The target is small ribosomal subunit protein uS5, from eukaryotes: MAERGGFGRGRGGAGGRGRRGPRRGGKKEEDKEWVPVTKLGRLVKDGKIKSMEEIYLFSLPVKEFQIIDLFLPALKDEVMKIMPVQKQTSAGQRTRFKAFVAVGDFDGHVGLGIKCAKEVATAIRGAIISAKLSIVPVRRGYWGSHIAEPHTVPCKVSGKSGSVMCRLIPAPRGTGIVAAPASKRMLQMAGIQDCYTQSKGCTATQGNFLKATMAALAKTYQFQSPDLWNVIAPGLTPYDEHSSWLAIAAKKAANY

The starting nanobody, numbered sequentially along its chain, is: QVQLVESGGGLVQTGGSLRLSCAASGRTSGIKAMGWFRQAPGKEREFVSSIILSVGEPFYANSVKGRFTISRDNAKNTVYLQMNSLKAEDTAVYYCAARESLYYIDSPPGGYIYWGQGTQVTVSS

Predicted structure:
Amino acid sequence: MAERGGFGRGRGGAGGRGRRGPRRGGKKEEDKEWVPVTKLGRLVKDGKIKSMEEIYLFSLPVKEFQIIDLFLPALKDEVMKIMPVQKQTSAGQRTRFKAFVAVGDFDGHVGLGIKCAKEVATAIRGAIISAKLSIVPVRRGYWGSHIAEPHTVPCKVSGKSGSVMCRLIPAPRGTGIVAAPASKRMLQMAGIQDCYTQSKGCTATQGNFLKATMAALAKTYQFQSPDLWNVIAPGLTPYDEHSSWLAIAAKKAANY
Amino acid sequence: QVQLVESGGGLVQTGGSLRLSCAASGRTSGIKAMGWFRQAPGKEREFVSSIILSVGEPFYANSVKGRFTISRDNAKNTVYLQMNSLKAEDTAVYYCAARESLYYIDSPPGGYIYWGQGTQVTVSS
Repeated sequence: MAERGGFGRGRGGAGGRGRRGPRRGGKKEEDKEWVPVTKLGRLVKDGKIKSMEEIYLFSLPVKEFQIIDLFLPALKDEVMKIMPVQKQTSAGQRTRFKAFVAVGDFDGHVGLGIKCAKEVATAIRGAIISAKLSIVPVRRGYWGSHIAEPHTVPCKVSGKSGSVMCRLIPAPRGTGIVAAPASKRMLQMAGIQDCYTQSKGCTATQGNFLKATMAALAKTYQFQSPDLWNVIAPGLTPYDEHSSWLAIAAKKAANY
Repeated sequence: QVQLVESGGGLVQTGGSLRLSCAASGRTSGIKAMGWFRQAPGKEREFVSSIILSVGEPFYANSVKGRFTISRDNAKNTVYLQMNSLKAEDTAVYYCAARESLYYIDSPPGGYIYWGQGTQVTVSS
């Protein structure tokens, strides 16, 4: 046998540098797999639900952000604001950090997440998750002629948070988004190309301003369509359609 | 597709100051945070500082808090590391790094996908 004096030269002792190598040491990163804990998660992972539109049609609650990641892989996140928050106690003040994160695909889906935590990184991570769980569809419409793709809000819609109100108003093509920077960015992430805005209340409280903008965007479905309500529930829900499969899955998940 | 070029390294005496720069070029629109790592001979690469580009929020390793300041200039796609009160243990090759996700912003180097070539910082007495 050809004896190489250097065999095992890279692997002689496993206890050398511990996890020193330039490799991530992560032979297991690919092995982490989402294990759904809700009925919706199980249906989505098994492929019985094909789109976010099905979820919206039946108003199914989304409680696992992995569902969002699967159907909306183009989501981008952006930190909108980080603010220190003091909490008064009998022993003094303690500082926490509140993060506001928007997520959106620039094409009809947007979410806003808010989280407080002792560390900024933890607050950001929680806010990203919260933003994904808050994703809403945004309906776009036309200011005038129904030519090309819808480009603005379909009608005047308003949202409120605390004393702050934000109103979105349809605008002609080429107007762009006429809004304060934080609202403008959220509207862009939602896929709005042209829009006027009006605001009332203390707009310096940027957290409430973002929430009001999000509330207004969510109303683009509700305000538009008496006829859409008839289409939203056209037959069996996914839970009813797959009830026997779910019963088997529930038995396997009992006490687990 | 993103290139990071460090500058500003060199030799400095204990207690001195040095300012590193890192310019990003290429398809930078997806970059959400940039930062600095360092590696001394025979040691693992360690986190020094990072900054979220949209809001300017900085992060620092405990070993450099109060001595180093990170800043950014989004118009120039550049971040800076001002290093004051330098000590011998700060001697290392300093690497600029960039990432496209904020989810694990507090992770060591695993979340940074773009890296510069490094610039040597030597602190002598």

All structures and binding outcomes here are computed, and none has been measured in an experiment.

In the nanobody's CDR3, Y103 lies against target R125, I128 and I129 and makes a backbone hydrogen bond to R125, while I105 rests on target A121. Is Y103L/I105M a predicted gain, loss or wash?

A loss, so the starting design remains the baseline, the best design so far. The pose shifts, L103 keeps R125 and I128 but loses I129 and the hydrogen bond, and M105 only grazes A121. The thinner contact may explain the result, though either mutation could be responsible.

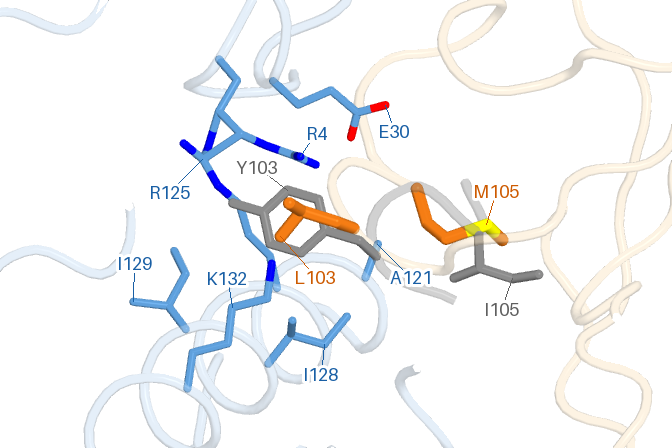
Y103L/I105M near target A121, R125, I128 and I129, with old side chains in gray, new ones in orange and target residues in blue. In every panel, a dashed line is a polar contact in that particular model; the text goes by what most predictions agree on, which may be fewer bonds.

Binder L102, also in CDR3, sits against target V79. If L102F/Y103F were made, enlarging that leucine and removing the neighboring tyrosine's hydroxyl, would predicted binding suffer?

Yes, badly. The variant has no reliable pose, so there are no new contacts to read. A rigid ring may fit poorly at 102, or the hydroxyl may matter, but the pair cannot separate these possibilities.

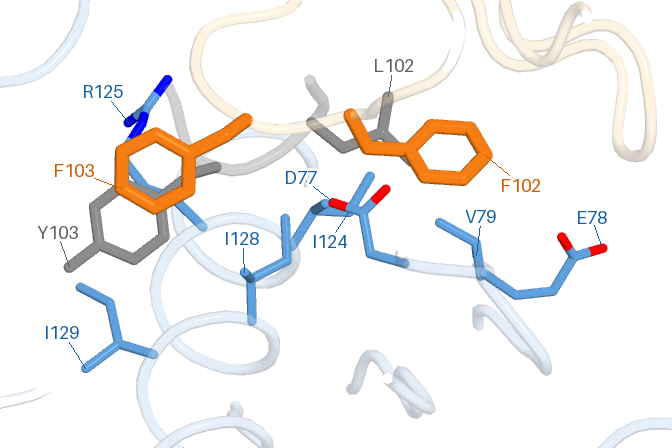
L102F/Y103F with target V79, R125, I128 and I129.

Does I105F alone, replacing the binder isoleucine that touches target A121, raise predicted binding?

It doesn't; it lowers it. F105 lies against target I124 instead, the pose shifts, and binder L102 picks up target D77. The ring finds a hydrophobic partner, but its bulk probably pushes the loop into a less favorable position.

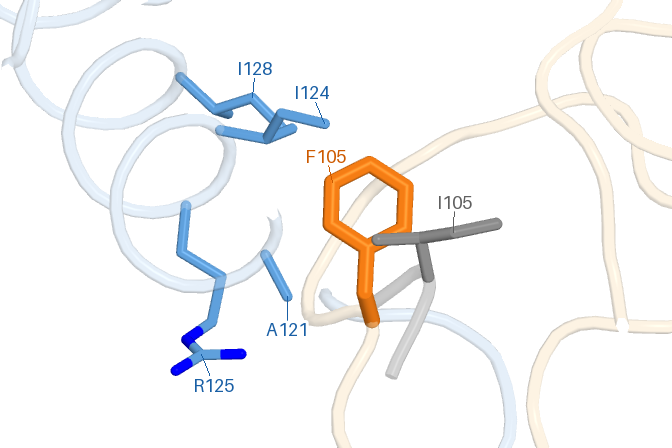
I105F near target A121 and I124, with the old binder laid onto the new pose.

Binder Y104 leans on target R125, and I105 on A121. Is the Y104E/I105F variant a stronger or weaker predicted binder than the baseline?

Much weaker, with no dependable pose. Since I105F alone costs less, Y104E appears to add to the damage. Glutamate could in principle pair with arginine, but it lacks the broad surface of a tyrosine ring.

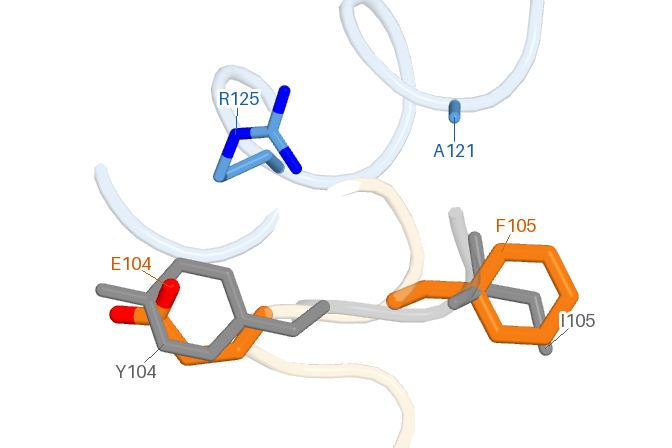
Y104E/I105F beside target A121 and R125, with the variant laid onto the earlier design's pose.

V55 in CDR2 and L102 in CDR3 both touch target V79. Does V55I/L102S improve or worsen modelled binding?

It improves it, and this variant becomes the baseline. I55 reaches target I82 as well as V79, while S102 hydrogen-bonds to target D77, including through the backbone. In the shifted pose, binder S101 also bonds to D77, and binder E100 forms a salt bridge with target K76. Binder E57 loses I82, Y103 loses its hydrogen bond to R125, and I105 eases off A121. The added polar links and wider hydrophobic contact plausibly outweigh these losses, though neither mutation can be credited alone.

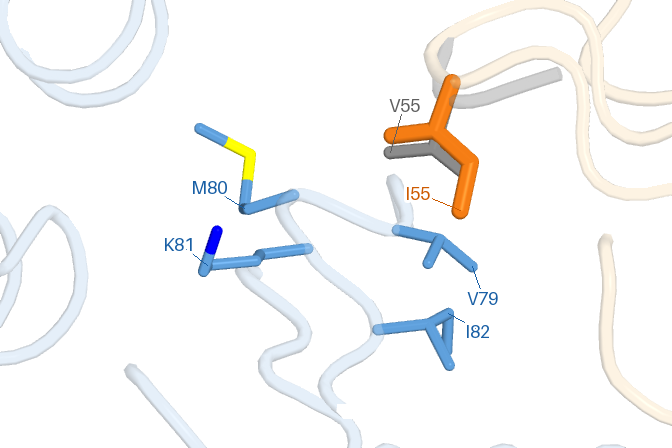
V55I beside target V79 and I82, with the old binder laid onto the new pose.

In CDR3, Y104 still rests on target R125, while G111 has no steady contact. Does Y104T/G111K leave predicted binding intact?

No, it impairs it severely. T104 hardly reaches R125, K111 meets target E29, and binder D106 comes off target A121 as the pose shifts. Losing either the ring or the flexible glycine could unsettle the loop.

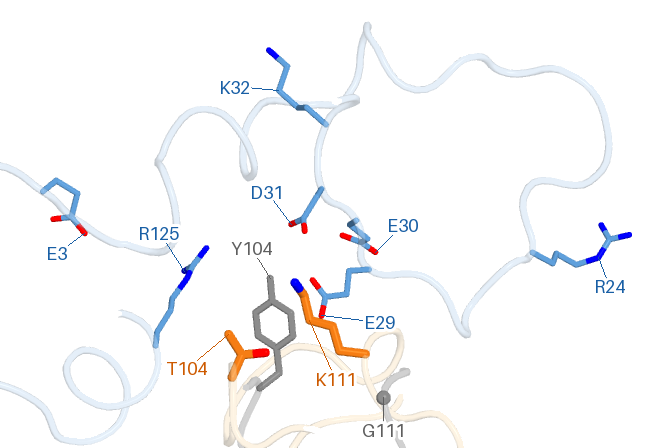
Y104T/G111K with target E29 and R125.

In CDR2, I55 covers target V79 and I82, and E57 touches target V120. Is I55Y/E57I a computed gain, loss or wash?

A large loss, leaving no trustworthy pose. Tyrosine may be too big for the space that isoleucine fills at 55, but the change at 57 could also contribute.

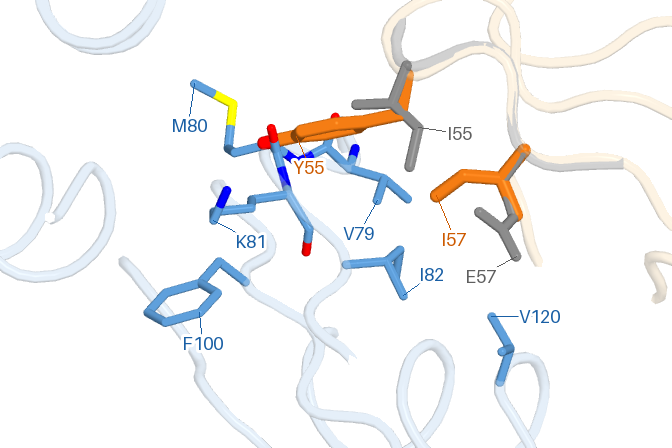
I55Y/E57I near target V79, I82 and V120, with the variant laid onto the earlier design's pose.

Binder E100, in CDR3, forms the salt bridge with target K76. If E100R were made, would binding be expected to suffer?

Yes, greatly. The nanobody takes a different pose, with R100 near K76. An attraction has become a pairing of two positive charges, which is the likely cause.

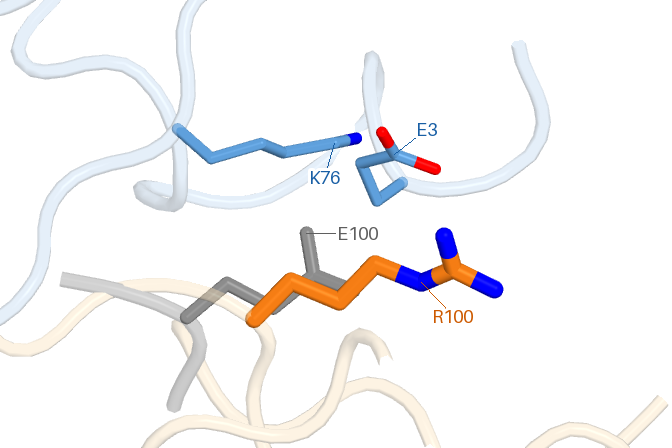
E100R with target E3 and K76.

S54 in CDR2 nestles against target E78 and hydrogen-bonds to the backbone of target V79, while binder Y104 contacts R125. Does S54D/Y104E raise predicted binding?

It doesn't; it lowers it sharply, and the nanobody docks differently. E104 still touches R125 but forms no salt bridge. D54 loses the hydrogen bond and puts a negative charge near E78. That repulsion is a plausible culprit, although Y104E may share the blame.

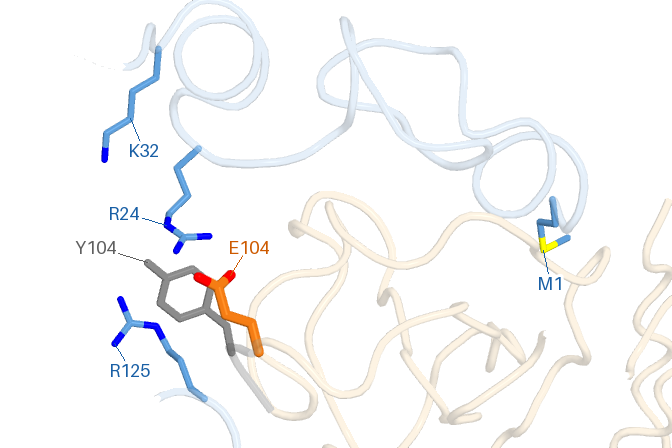
Y104E with target R24, K32 and R125.

Binder I105 now only brushes target A121. Is the I105V variant a stronger or weaker binder than the baseline in the prediction?

Stronger, and it is carried forward as the new baseline. The pose shifts and V105 has no steady target contact, so the contacts do not explain the gain. Together with the I105F result, it suggests that less bulk here lets the loop settle better.

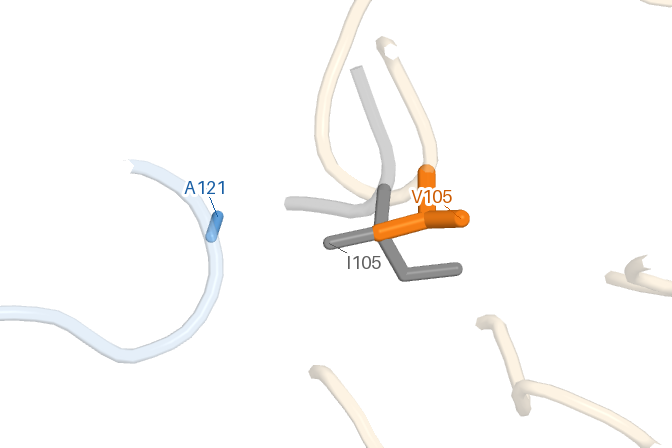
I105V beside target A121.

On this baseline, binder E100 still pairs with target K76. Does E100R improve or worsen predicted binding here?

It worsens it drastically, and this time no convincing pose emerges. The same result on two backgrounds supports the inference that a positive charge is unwelcome opposite K76.

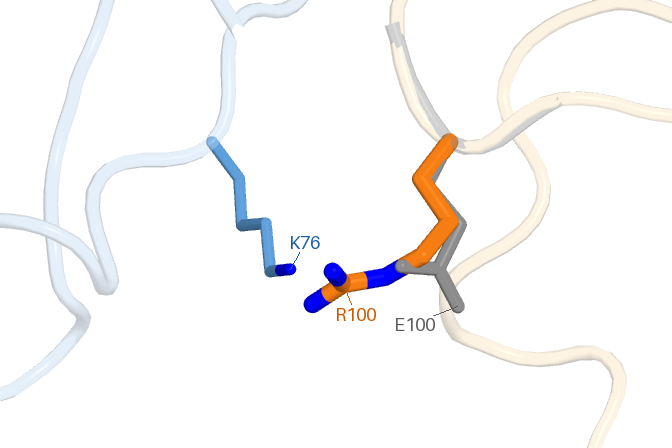
E100R near target K76, with the variant laid onto the earlier design's pose.

P108, in CDR3, has no consistent contact with the target. Does P108Y leave modelled binding intact?

Yes, essentially untouched, and the baseline keeps its proline. The pose shifts and Y108 rests against target K28. That lysine lies in a highly charged, probably flexible stretch, where an extra contact may be worth little.

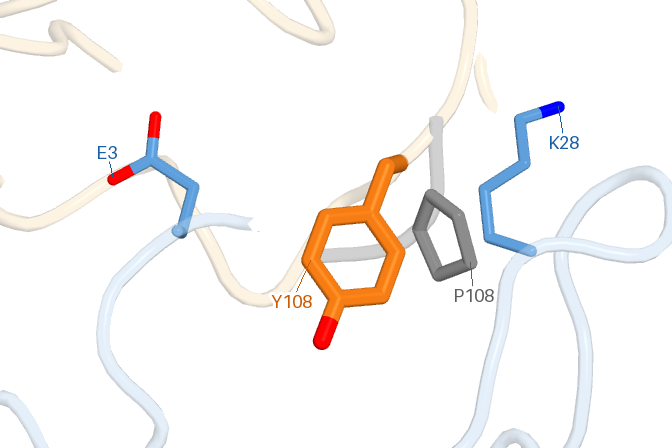
P108Y with target E3 and K28.

Binder S54 holds target E78 and the V79 backbone, and binder Y103 spans target R125, I128 and I129. Is S54W/Y103H a predicted gain, loss or wash?

A heavy loss. The nanobody moves to another surface, where W54 hydrogen-bonds to the backbone of target F106 and touches Q188, G191 and Q193, while H103 meets target P150. Tryptophan probably cannot fit where serine sits against the strand, though its effect is not separated from that of Y103H.

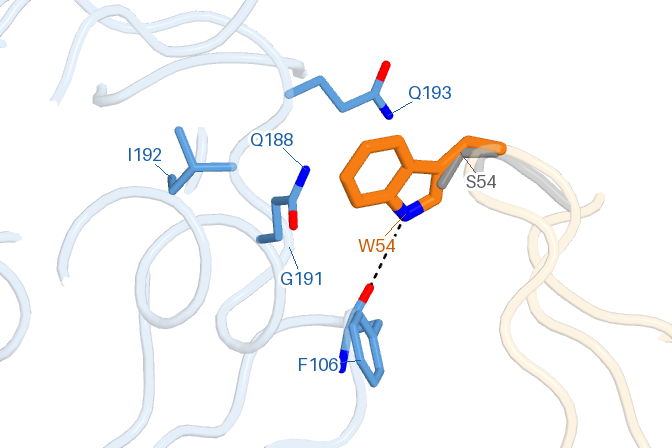
S54W near target F106, Q188, G191 and Q193, with the old binder laid onto the new pose.

E57 in CDR2 touches target V120, and R99 in CDR3 has no steady target contact. If E57F/R99A were made, would predicted binding suffer?

No, it would actually improve, and the variant becomes the baseline. F57 covers both I82 and V120 of the target, while A99 has no steady contact either. The pose shifts and binder Y104 leaves R125. A nonpolar ring likely suits this hydrophobic patch better than a charged group, although R99A may help indirectly.

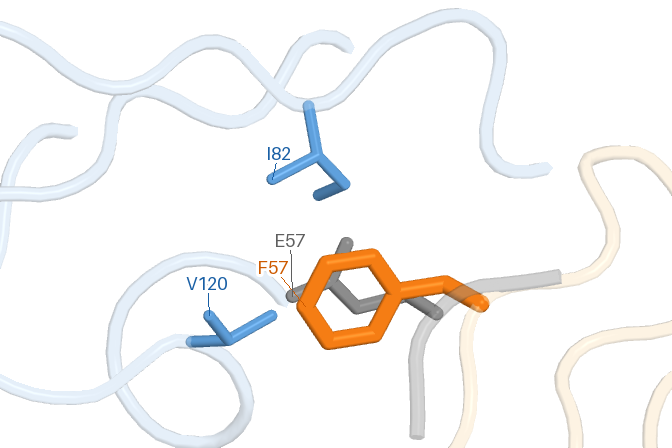
E57F beside target I82 and V120.

Binder Y103 still lies across target R125, I128 and I129. Does Y103E raise predicted binding?

It doesn't; binding is about flat, so the tyrosine stays. In a shifted pose, E103 gives up both isoleucines but touches R125 and makes a backbone hydrogen bond to it. That bond may offset the lost packing, and the ring appears dispensable on this background.

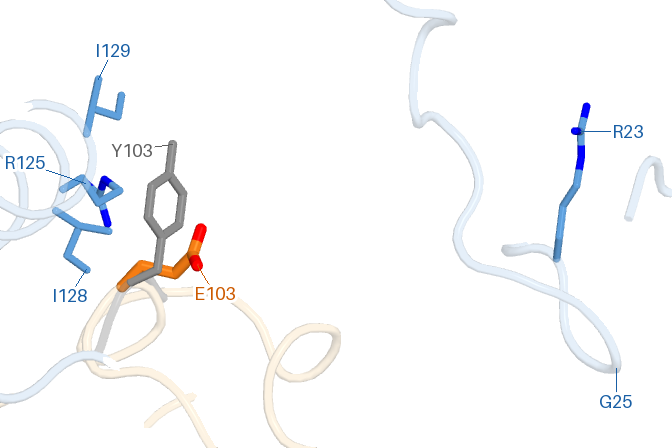
Y103E with target R125, I128 and I129.

The best design overall carries V55I/E57F/R99A/L102S/I105V and is predicted to bind far better than the start, with a confidently modelled interface.

Its sequence is: QVQLVESGGGLVQTGGSLRLSCAASGRTSGIKAMGWFRQAPGKEREFVSSIILSIGFPFYANSVKGRFTISRDNAKNTVYLQMNSLKAEDTAVYYCAAAESSYYVDSPPGGYIYWGQGTQVTVSS

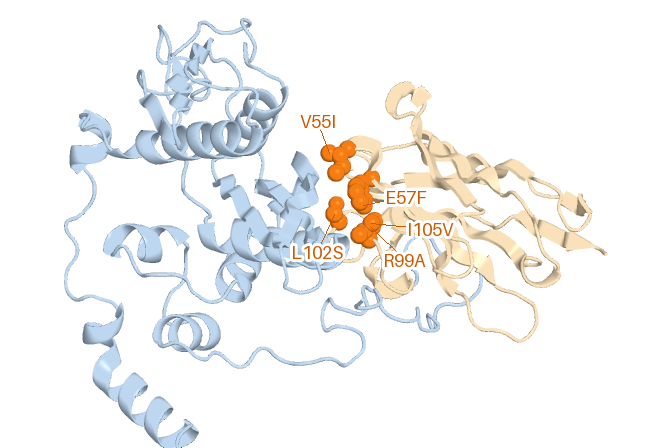
The whole final complex, with the target in pale blue, the binder in pale orange and side chains that differ from the start as orange spheres.

So what does this target want from a binder? The predictions favor hydrophobic side chains over target V79, I82, V120 and A121, supplied in CDR2 by I52, I55, F57 and F59. Along the target's acidic strand they favor small polar residues: binder S54 against E78 and the V79 backbone, and S101 and S102 bonding to D77. Binder K32 in CDR1 adds a salt bridge to E78, though it also sits near the like-charged target R185. On the target's helix, binder D106 pairs with R125 and touches A121, while Y103 covers R125, I128 and I129, with glutamate doing about as well at that position.

The predictions disfavor arginine at binder position 100, even though the bridge from E100 to target K76 is not among the final contacts, and they prefer valine to bulkier residues at 105. Large rings at 54, 55 or 102, an acid at 54 and replacements of Y104 are also best approached cautiously, with the caveat that each fared poorly only alongside another mutation.